# Reading mutations in a minibinder against MntR

The target is MntR from Verrucomicrobiota, a member of a family of manganese-responsive transcriptional regulators. The site is a largely helical surface that mixes charged, polar and hydrophobic side chains.

Target sequence: MPRSAPRKKTAVAKAKTPRAAKAGPAKHSAAREDYLECISQLIGSKGYARAVDIAATLDIAQASVTNMTQRLATEGLLKYEKYRGVTLTTDGAKLAADIIQRHEILTRLLRHFGIDEHTIYRDVEGMEHHVSRQALRGFNALTDELDANPDLVKRVRAAMV

Starting 92-residue minibinder: MDFLEVLRKFKRFLKEQKPERKRKFRPLFEVLDDIERNGRVSDRELEQLDRLIQEIERDVAGSFRREEWYNWRRFRDEIELELRRRRRRRRR

In silico complex, binder last:
């Protein structure tokens, strides 16, 4: 038993100090965002999103997909459609669009640095779930300036020793 | 980056895919090979690429891992952007 038996006990859910400060909360948030993004992309590509396709895309067990999609449905972010699998509600689609936009802005930004696409993918995946809306607006504005100003990009790249 | 370099990178990405997925890309390889041989992309070929990408995507989307999907989407989006640019020039 870990020494920090979590007080960590069921009733302690009322405790002031959550154990989940480690990886739990961030991991739960990232997983929810990954599901919504995946579902949105599959619907856009195939017209539907089925558990087998979600599981293959995210590289996870189908049982995990079933559990998370049920949770997201309870939260009002998706619903089940006969013969189509899952679809996004208006709220789910808005969240998916926000997540997709975050990925796109960060990817465009890093691409200006001359970084290879695989490294960009890994870095964006590592940070995209933790960027606030306020910071993202700044990154978007910066990226737009870099898009419009090749000389600025050149100066930035020269400074990256 | 010029658009021919985008298509060369797309062809390279497609070649790196698993054999069973590469078989589904055969119509794309045929068009991309012609483009590479000719050294330019006609509007007809670009429209053909766009149609093929959409048709093949429906079949392969559930088989991509996330990074493969993002690479596929990047190339799809570049091709759609170039189509949009050409349609604007023709209208003008």

All structures and outcomes here are computed, and none has been tested experimentally. Mutations always refer to the binder, and each candidate is built from, and compared with, the best design so far.

## 1. F64L and E67R

Q: Would F64L with E67R help or hurt the predicted interaction?

A: Hurt, badly. Binder loop residue F64 only grazes the target, while E67, on helix 4, hydrogen-bonds to target H118 and rests against Y121. The candidate has no reliable pose. Reversing the charge at 67 is a plausible cause, though the mutations cannot be separated.

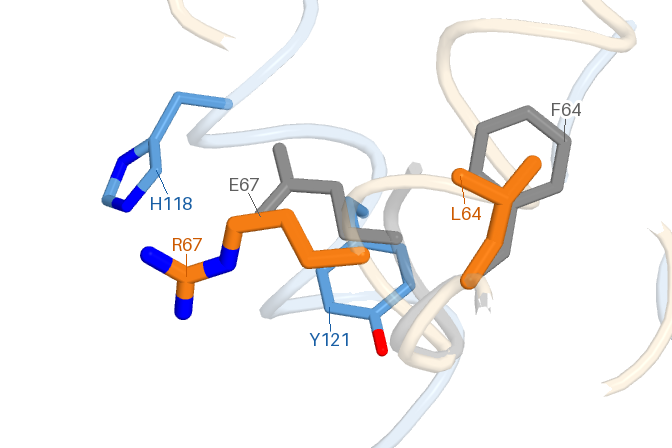
E67R and F64L near target H118 and Y121, with old side chains gray, new ones orange and target residues blue. These views use one predicted model apiece and draw its polar contacts as dashes; the description keeps to bonds found in a majority of the models.

## 2. E57N and G62H

Q: Is binding predicted to be tighter or looser after E57N and G62H?

A: Looser, with no trustworthy placement. Binder E57, on helix 3, hydrogen-bonds to target S45, and asparagine may fall short. The binder's loop glycine, G62, skims target L42, K46, D53, A56 and T57, perhaps leaving little room for a ring.

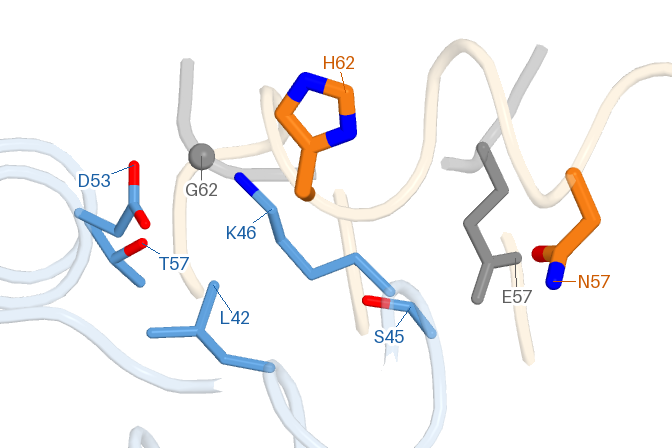
G62H and E57N with target L42, S45, K46, D53 and T57.

## 3. E57Q and E67M

Q: What binding outcome is expected from E57Q and E67M?

A: Likely much impaired, and the pose is uncertain. Both replacements roughly preserve length but remove a negative charge, so size alone may not sustain the hydrogen bonds to target S45 and H118.

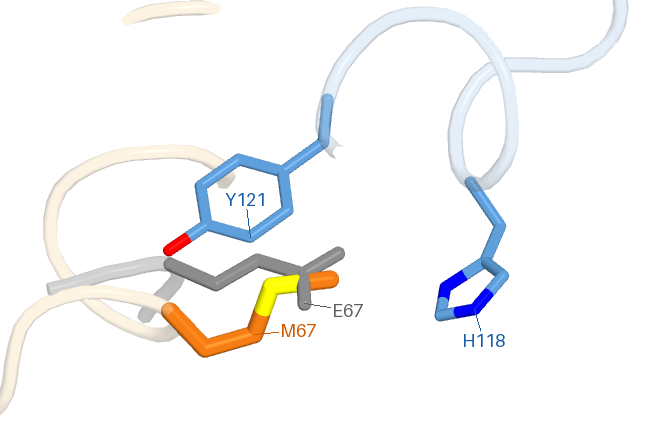
E67M beside target H118 and Y121.

## 4. R65K and W69F

Q: Would R65K with W69F help or hurt the modelled interaction?

A: Help. In the binder's loop, K65 keeps arginine's salt bridge to target D59. On helix 4, F69 gives up tryptophan's hydrogen bond to target Q41 but now lies against Q41, L42 and S45.

The smaller ring may fit better, although neither mutation is tested alone. Binder A61 loses its packing with target K46, and binder Y70 its hydrogen bond to target E37. This becomes the best design so far.

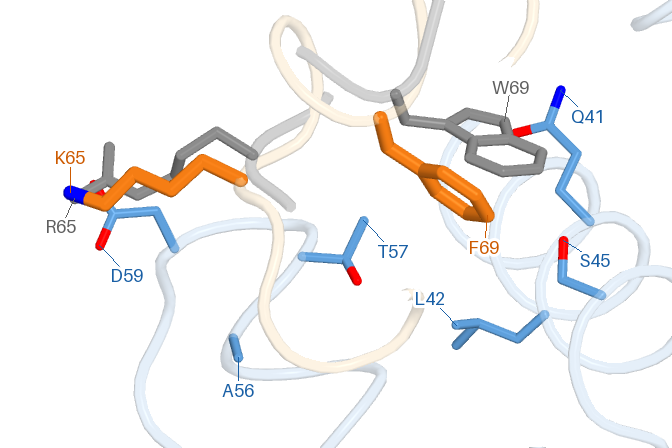
W69F and R65K with target Q41, L42, S45 and D59.

## 5. K65F and E67F

Q: Do the predictions show tighter or looser binding after K65F and E67F?

A: Much looser, with no dependable pose. Phenylalanine can reproduce neither binder K65's salt bridge to target D59 nor binder E67's hydrogen bond to target H118. Greasy rings seem poor substitutes for these polar links.

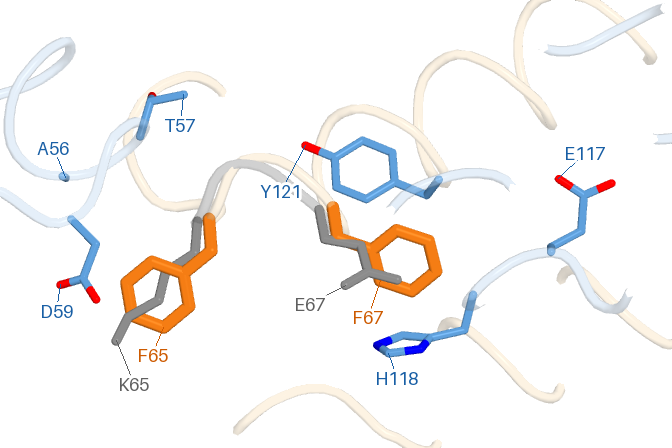
K65F and E67F with target D59, H118 and Y121.

## 6. E57L and R73E

Q: How is binding expected to fare with E57L and R73E?

A: Likely far worse. Leucine loses the hydrogen bond to target S45 and merely brushes it. Binder R73, on helix 4, hydrogen-bonds to target Q41, whereas E73 finds no lasting partner. The binder shifts, also breaking K65's salt bridge to target D59 and R66's backbone hydrogen bond with target T57.

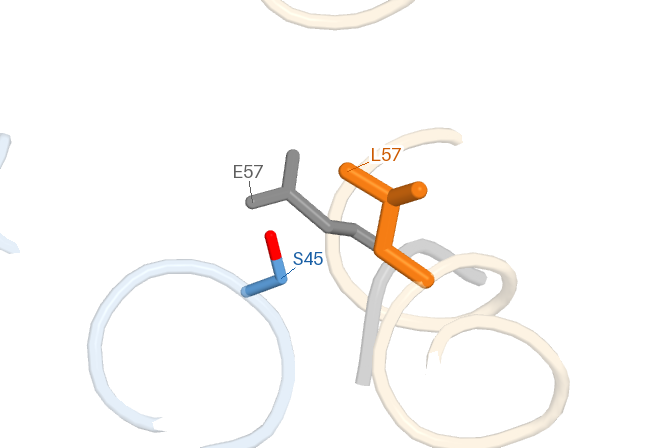
E57L near target S45, with the earlier binder overlaid on the candidate's pose.

## 7. R66I and E67Y

Q: Would R66I with E67Y help or hurt predicted binding?

A: Hurt, severely, and the binder cannot be placed reliably. Binder R66, on helix 4, forms salt bridges with target D34, E37 and E125. Isoleucine offers that acidic cluster no countercharge, but losing E67 could also account for the result.

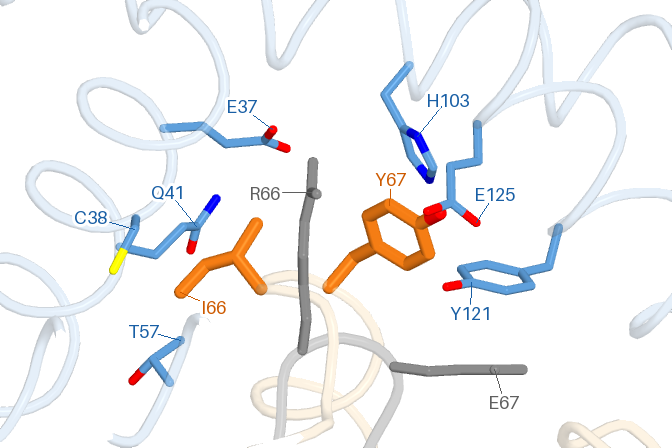
R66I and E67Y with target E37, T57, Y121 and E125.

## 8. G62N and Y70F

Q: Should we expect tighter or looser binding after G62N and Y70F?

A: Much looser, with the pose unresolved. Binder Y70, on helix 4, nestles against target H103 and Y121, and phenylalanine removes only its hydroxyl. That group may matter, or the loop may need glycine's smallness and flexibility at 62.

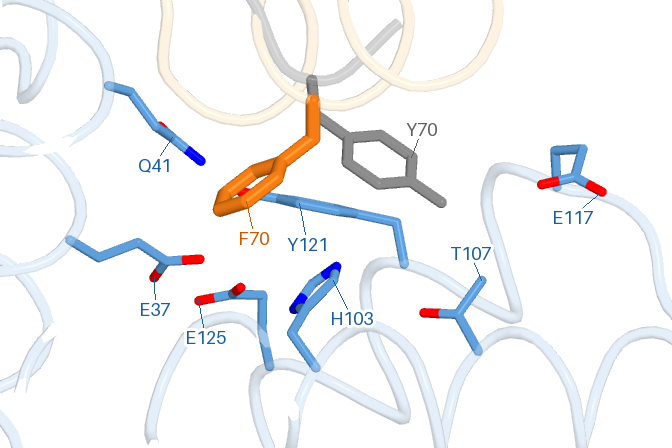
Y70F among target E37, Q41, H103 and Y121.

## 9. F64D and E67L

Q: What is the expected outcome of F64D and E67L?

A: Binding is likely much impaired, and no convincing pose emerges. Aspartate adds charge where the binder grazes target A56 and T57, while leucine cannot hydrogen-bond to target H118. Either could contribute, but replacing E67 is a recurring theme.

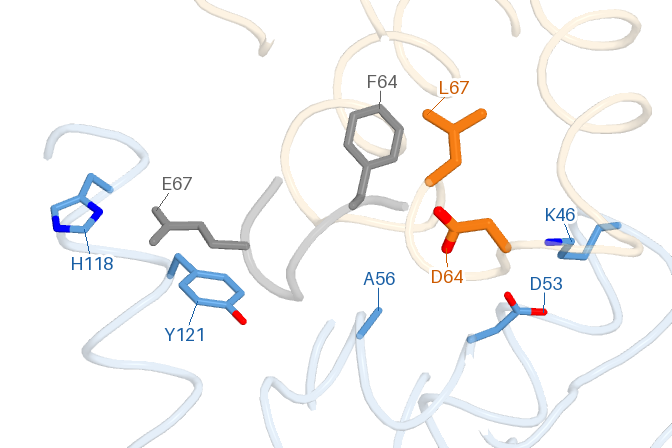
E67L and F64D near target A56, H118 and Y121, with the candidate overlaid on the earlier pose.

## 10. G62P and R73K

Q: Would G62P with R73K help or hurt the computed interaction?

A: Hurt, greatly, leaving the placement in doubt. Proline restricts the binder's loop backbone where glycine allows unusual angles. Lysine keeps the charge at 73 but may not reach target Q41 as arginine does.

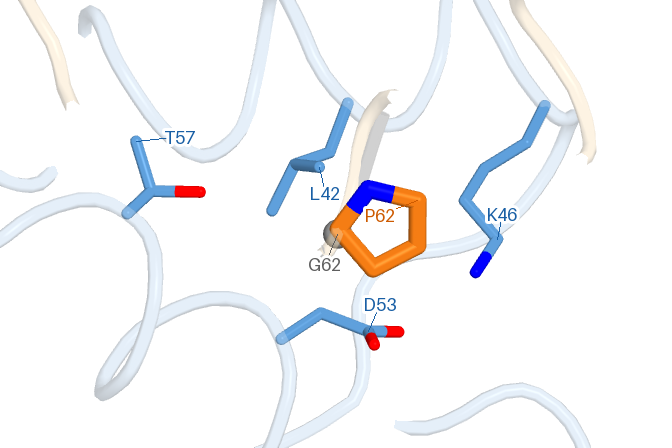
G62P near target L42, K46, D53 and T57.

## 11. F69Y and R74S

Q: Is modelled binding tighter or looser after F69Y and R74S?

A: Looser. Y69 touches target Q41 but loses L42 and S45. On binder helix 4, S74 trades a salt bridge with target E117 for a hydrogen bond to target R111, removing a close approach of positive charges.

The binder shifts, and its E57 leaves target S45. New contacts from binder M1, E5 and K9 to target R111, R157 and I115, respectively, apparently do not compensate.

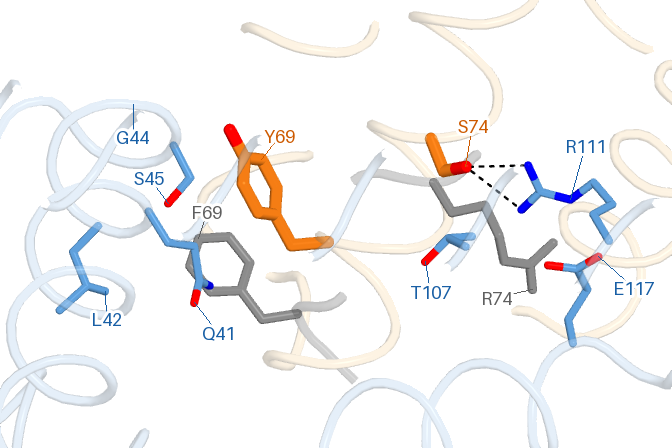
F69Y and R74S with target Q41, L42, S45, R111 and E117.

## 12. E57D and A61I

Q: How should E57D and A61I affect predicted binding?

A: They likely impair it greatly. Aspartate keeps the charge but loses the hydrogen bond to target S45, suggesting that reach matters. The loss comes even though I61, in the binder's loop, presses against target S45 and K46, and binder Y70 gains hydrogen bonds to target E37 and Q41.

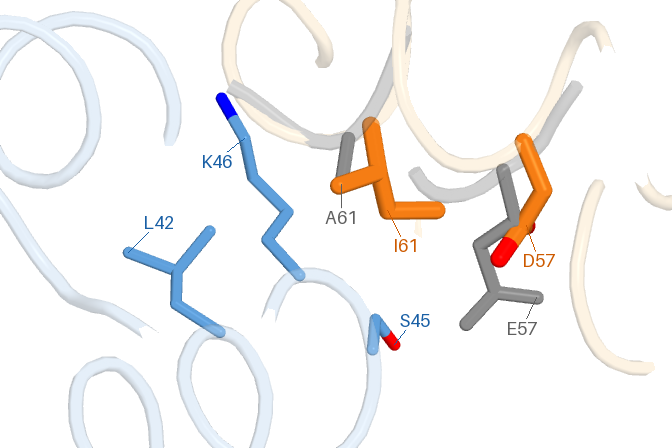
A61I and E57D beside target L42, S45 and K46.

## 13. A61L and F69E

Q: Would A61L with F69E help or hurt the predicted interface?

A: Hurt, by a wide margin, with no credible pose. Glutamate replaces the ring covering target Q41, L42 and S45 with a charge. Leucine may also crowd the binder's loop, where alanine makes only light contact.

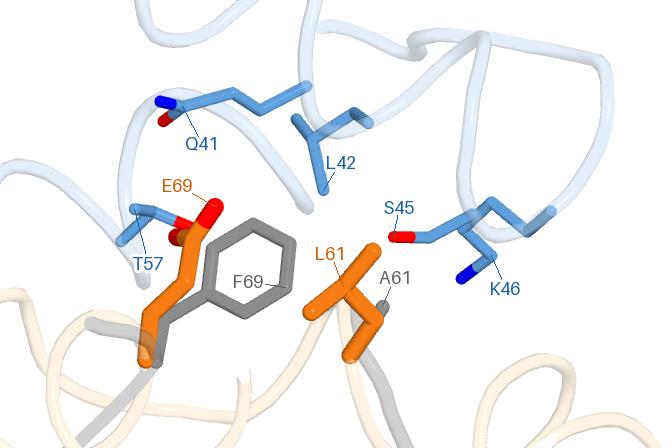
F69E and A61L with target Q41, L42, S45 and K46, with the candidate overlaid on the earlier pose.

## 14. K65R and R74Y

Q: Is tighter or looser binding expected after K65R and R74Y?

A: Much looser. The binder moves: Y74 meets target Y48, R50, Y83 and R84 instead of E117, and R65 has no stable partner. Arginine at 65 pairs with target D59 in the starting design, so suspicion leans toward losing R74.

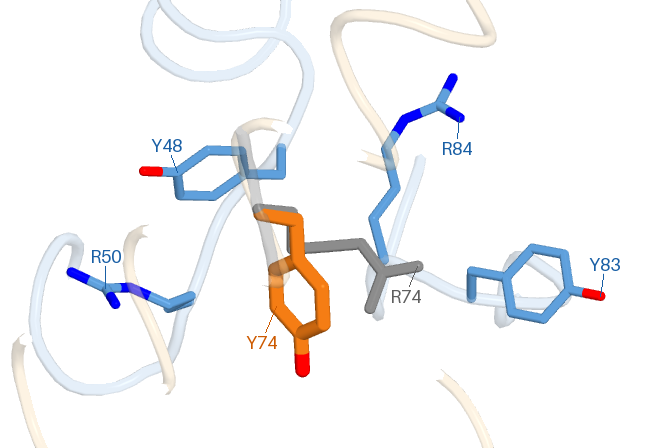
R74Y with target Y48, R50, Y83 and R84, with the earlier binder overlaid on the candidate's pose.

## 15. F64M and F75H

Q: What binding outcome is expected from F64M and F75H?

A: Likely improved. Binder M64 grazes target A56 and T57 just as phenylalanine does, and position 75, on helix 4, has no persistent target contact before or after. The contacts do not explain the gain. Both mutations carry forward.

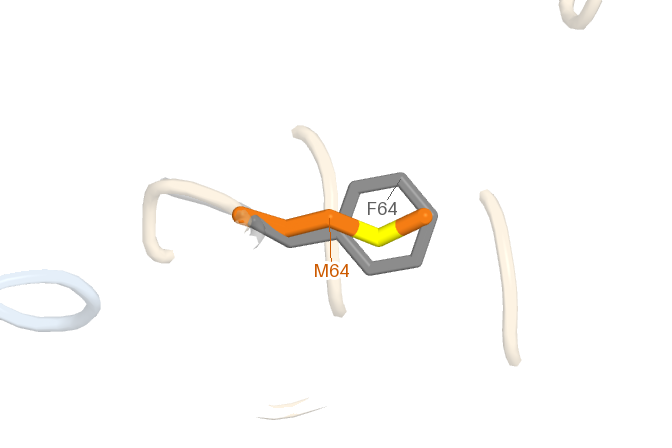
F64M, with no target residue close enough to draw.

## 16. R58K and R66K

Q: Would R58K with R66K help or hurt modelled binding?

A: Help. On binder helix 3, K58 brushes target S45 and K46, as arginine does. K66 keeps the salt bridges to target D34, E37 and E125 and the backbone hydrogen bond with T57, but drops a bridge to E128 and packing against D34.

Lysine evidently can serve this acidic cluster, though the contacts leave the improvement unexplained. This becomes the best design so far.

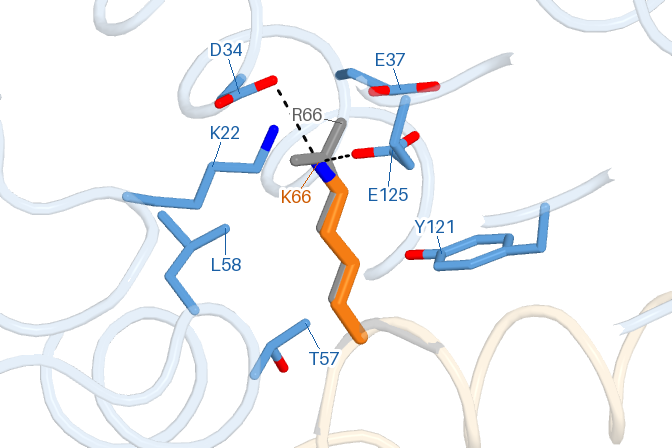
R66K with target D34, E37, T57 and E125.

## 17. E67Q and R73E

Q: Is computed binding tighter or looser after E67Q and R73E?

A: Far looser, with no settled pose. Glutamine keeps glutamate's shape beside target H118 but lacks its charge. E73 cannot donate arginine's hydrogen bond to target Q41 and also appears in candidate 6, so the blame remains shared.

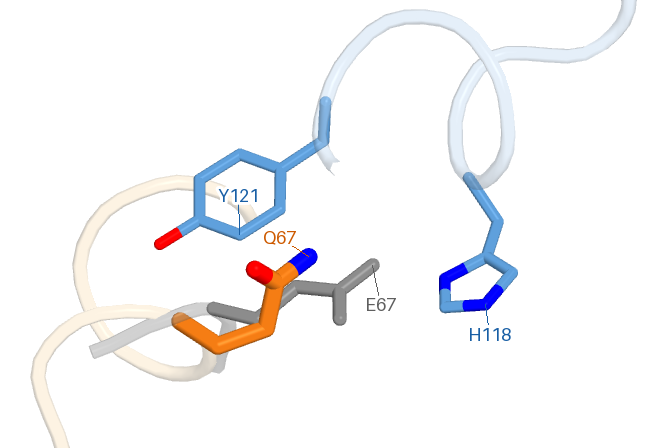
E67Q near target H118 and Y121, with the candidate overlaid on the earlier pose.

## 18. K9R and E68N

Q: How is binding expected to compare after K9R and E68N?

A: Likely about the same. Neither binder position, on helices 1 and 4, touches the target consistently before or after, although binder F69 loses contact with target L42. The mutations are not kept.

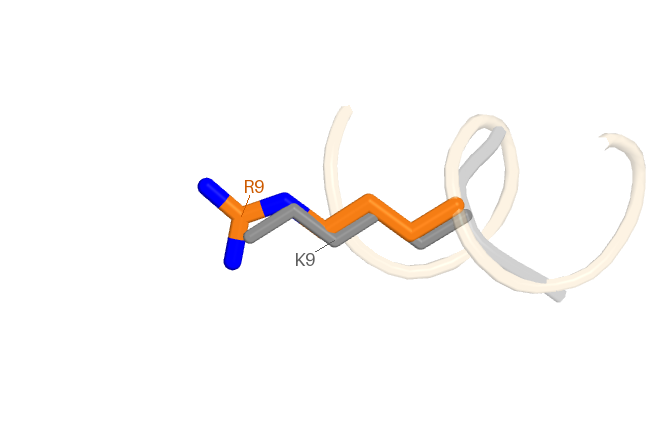
K9R, with no target residue close enough to draw.

## What this target wants

The overall best is candidate 16, carrying R58K, F64M, R65K, R66K, W69F and F75H. Its interface is confidently modelled, and it is predicted to bind far better than the starting design.

Final sequence: MDFLEVLRKFKRFLKEQKPERKRKFRPLFEVLDDIERNGRVSDRELEQLDRLIQEIEKDVAGSMKKEEFYNWRRHRDEIELELRRRRRRRRR

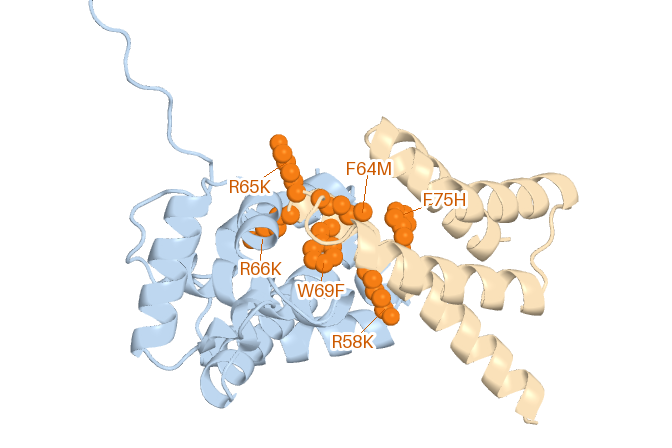
The final complex, with the target pale blue, the binder pale orange and side chains that differ from the start as orange spheres.

Binder helix 4, the preceding loop and E57 carry the interface. Because the mutations come in pairs, the preferences at individual positions are inferences.

The predictions favor positive charge facing the target's acids: lysine at binder 65 for D59, lysine at 66 for D34, E37 and E125, and arginine at 74 for E117. They favor glutamate at binder 57 and 67 and arginine at 73, hydrogen-bonding to target S45, H118 and Q41, respectively. For packing, they favor phenylalanine at binder 69 against target Q41, L42 and S45, and tyrosine at 70 against target H103 and Y121.

They argue against replacing binder E67, since every such candidate fares far worse, and against shortening or neutralizing E57. They also disfavor larger residues at binder A61 and G62, negative charge at 69 or 73, and swapping the charged anchors for hydrophobic side chains.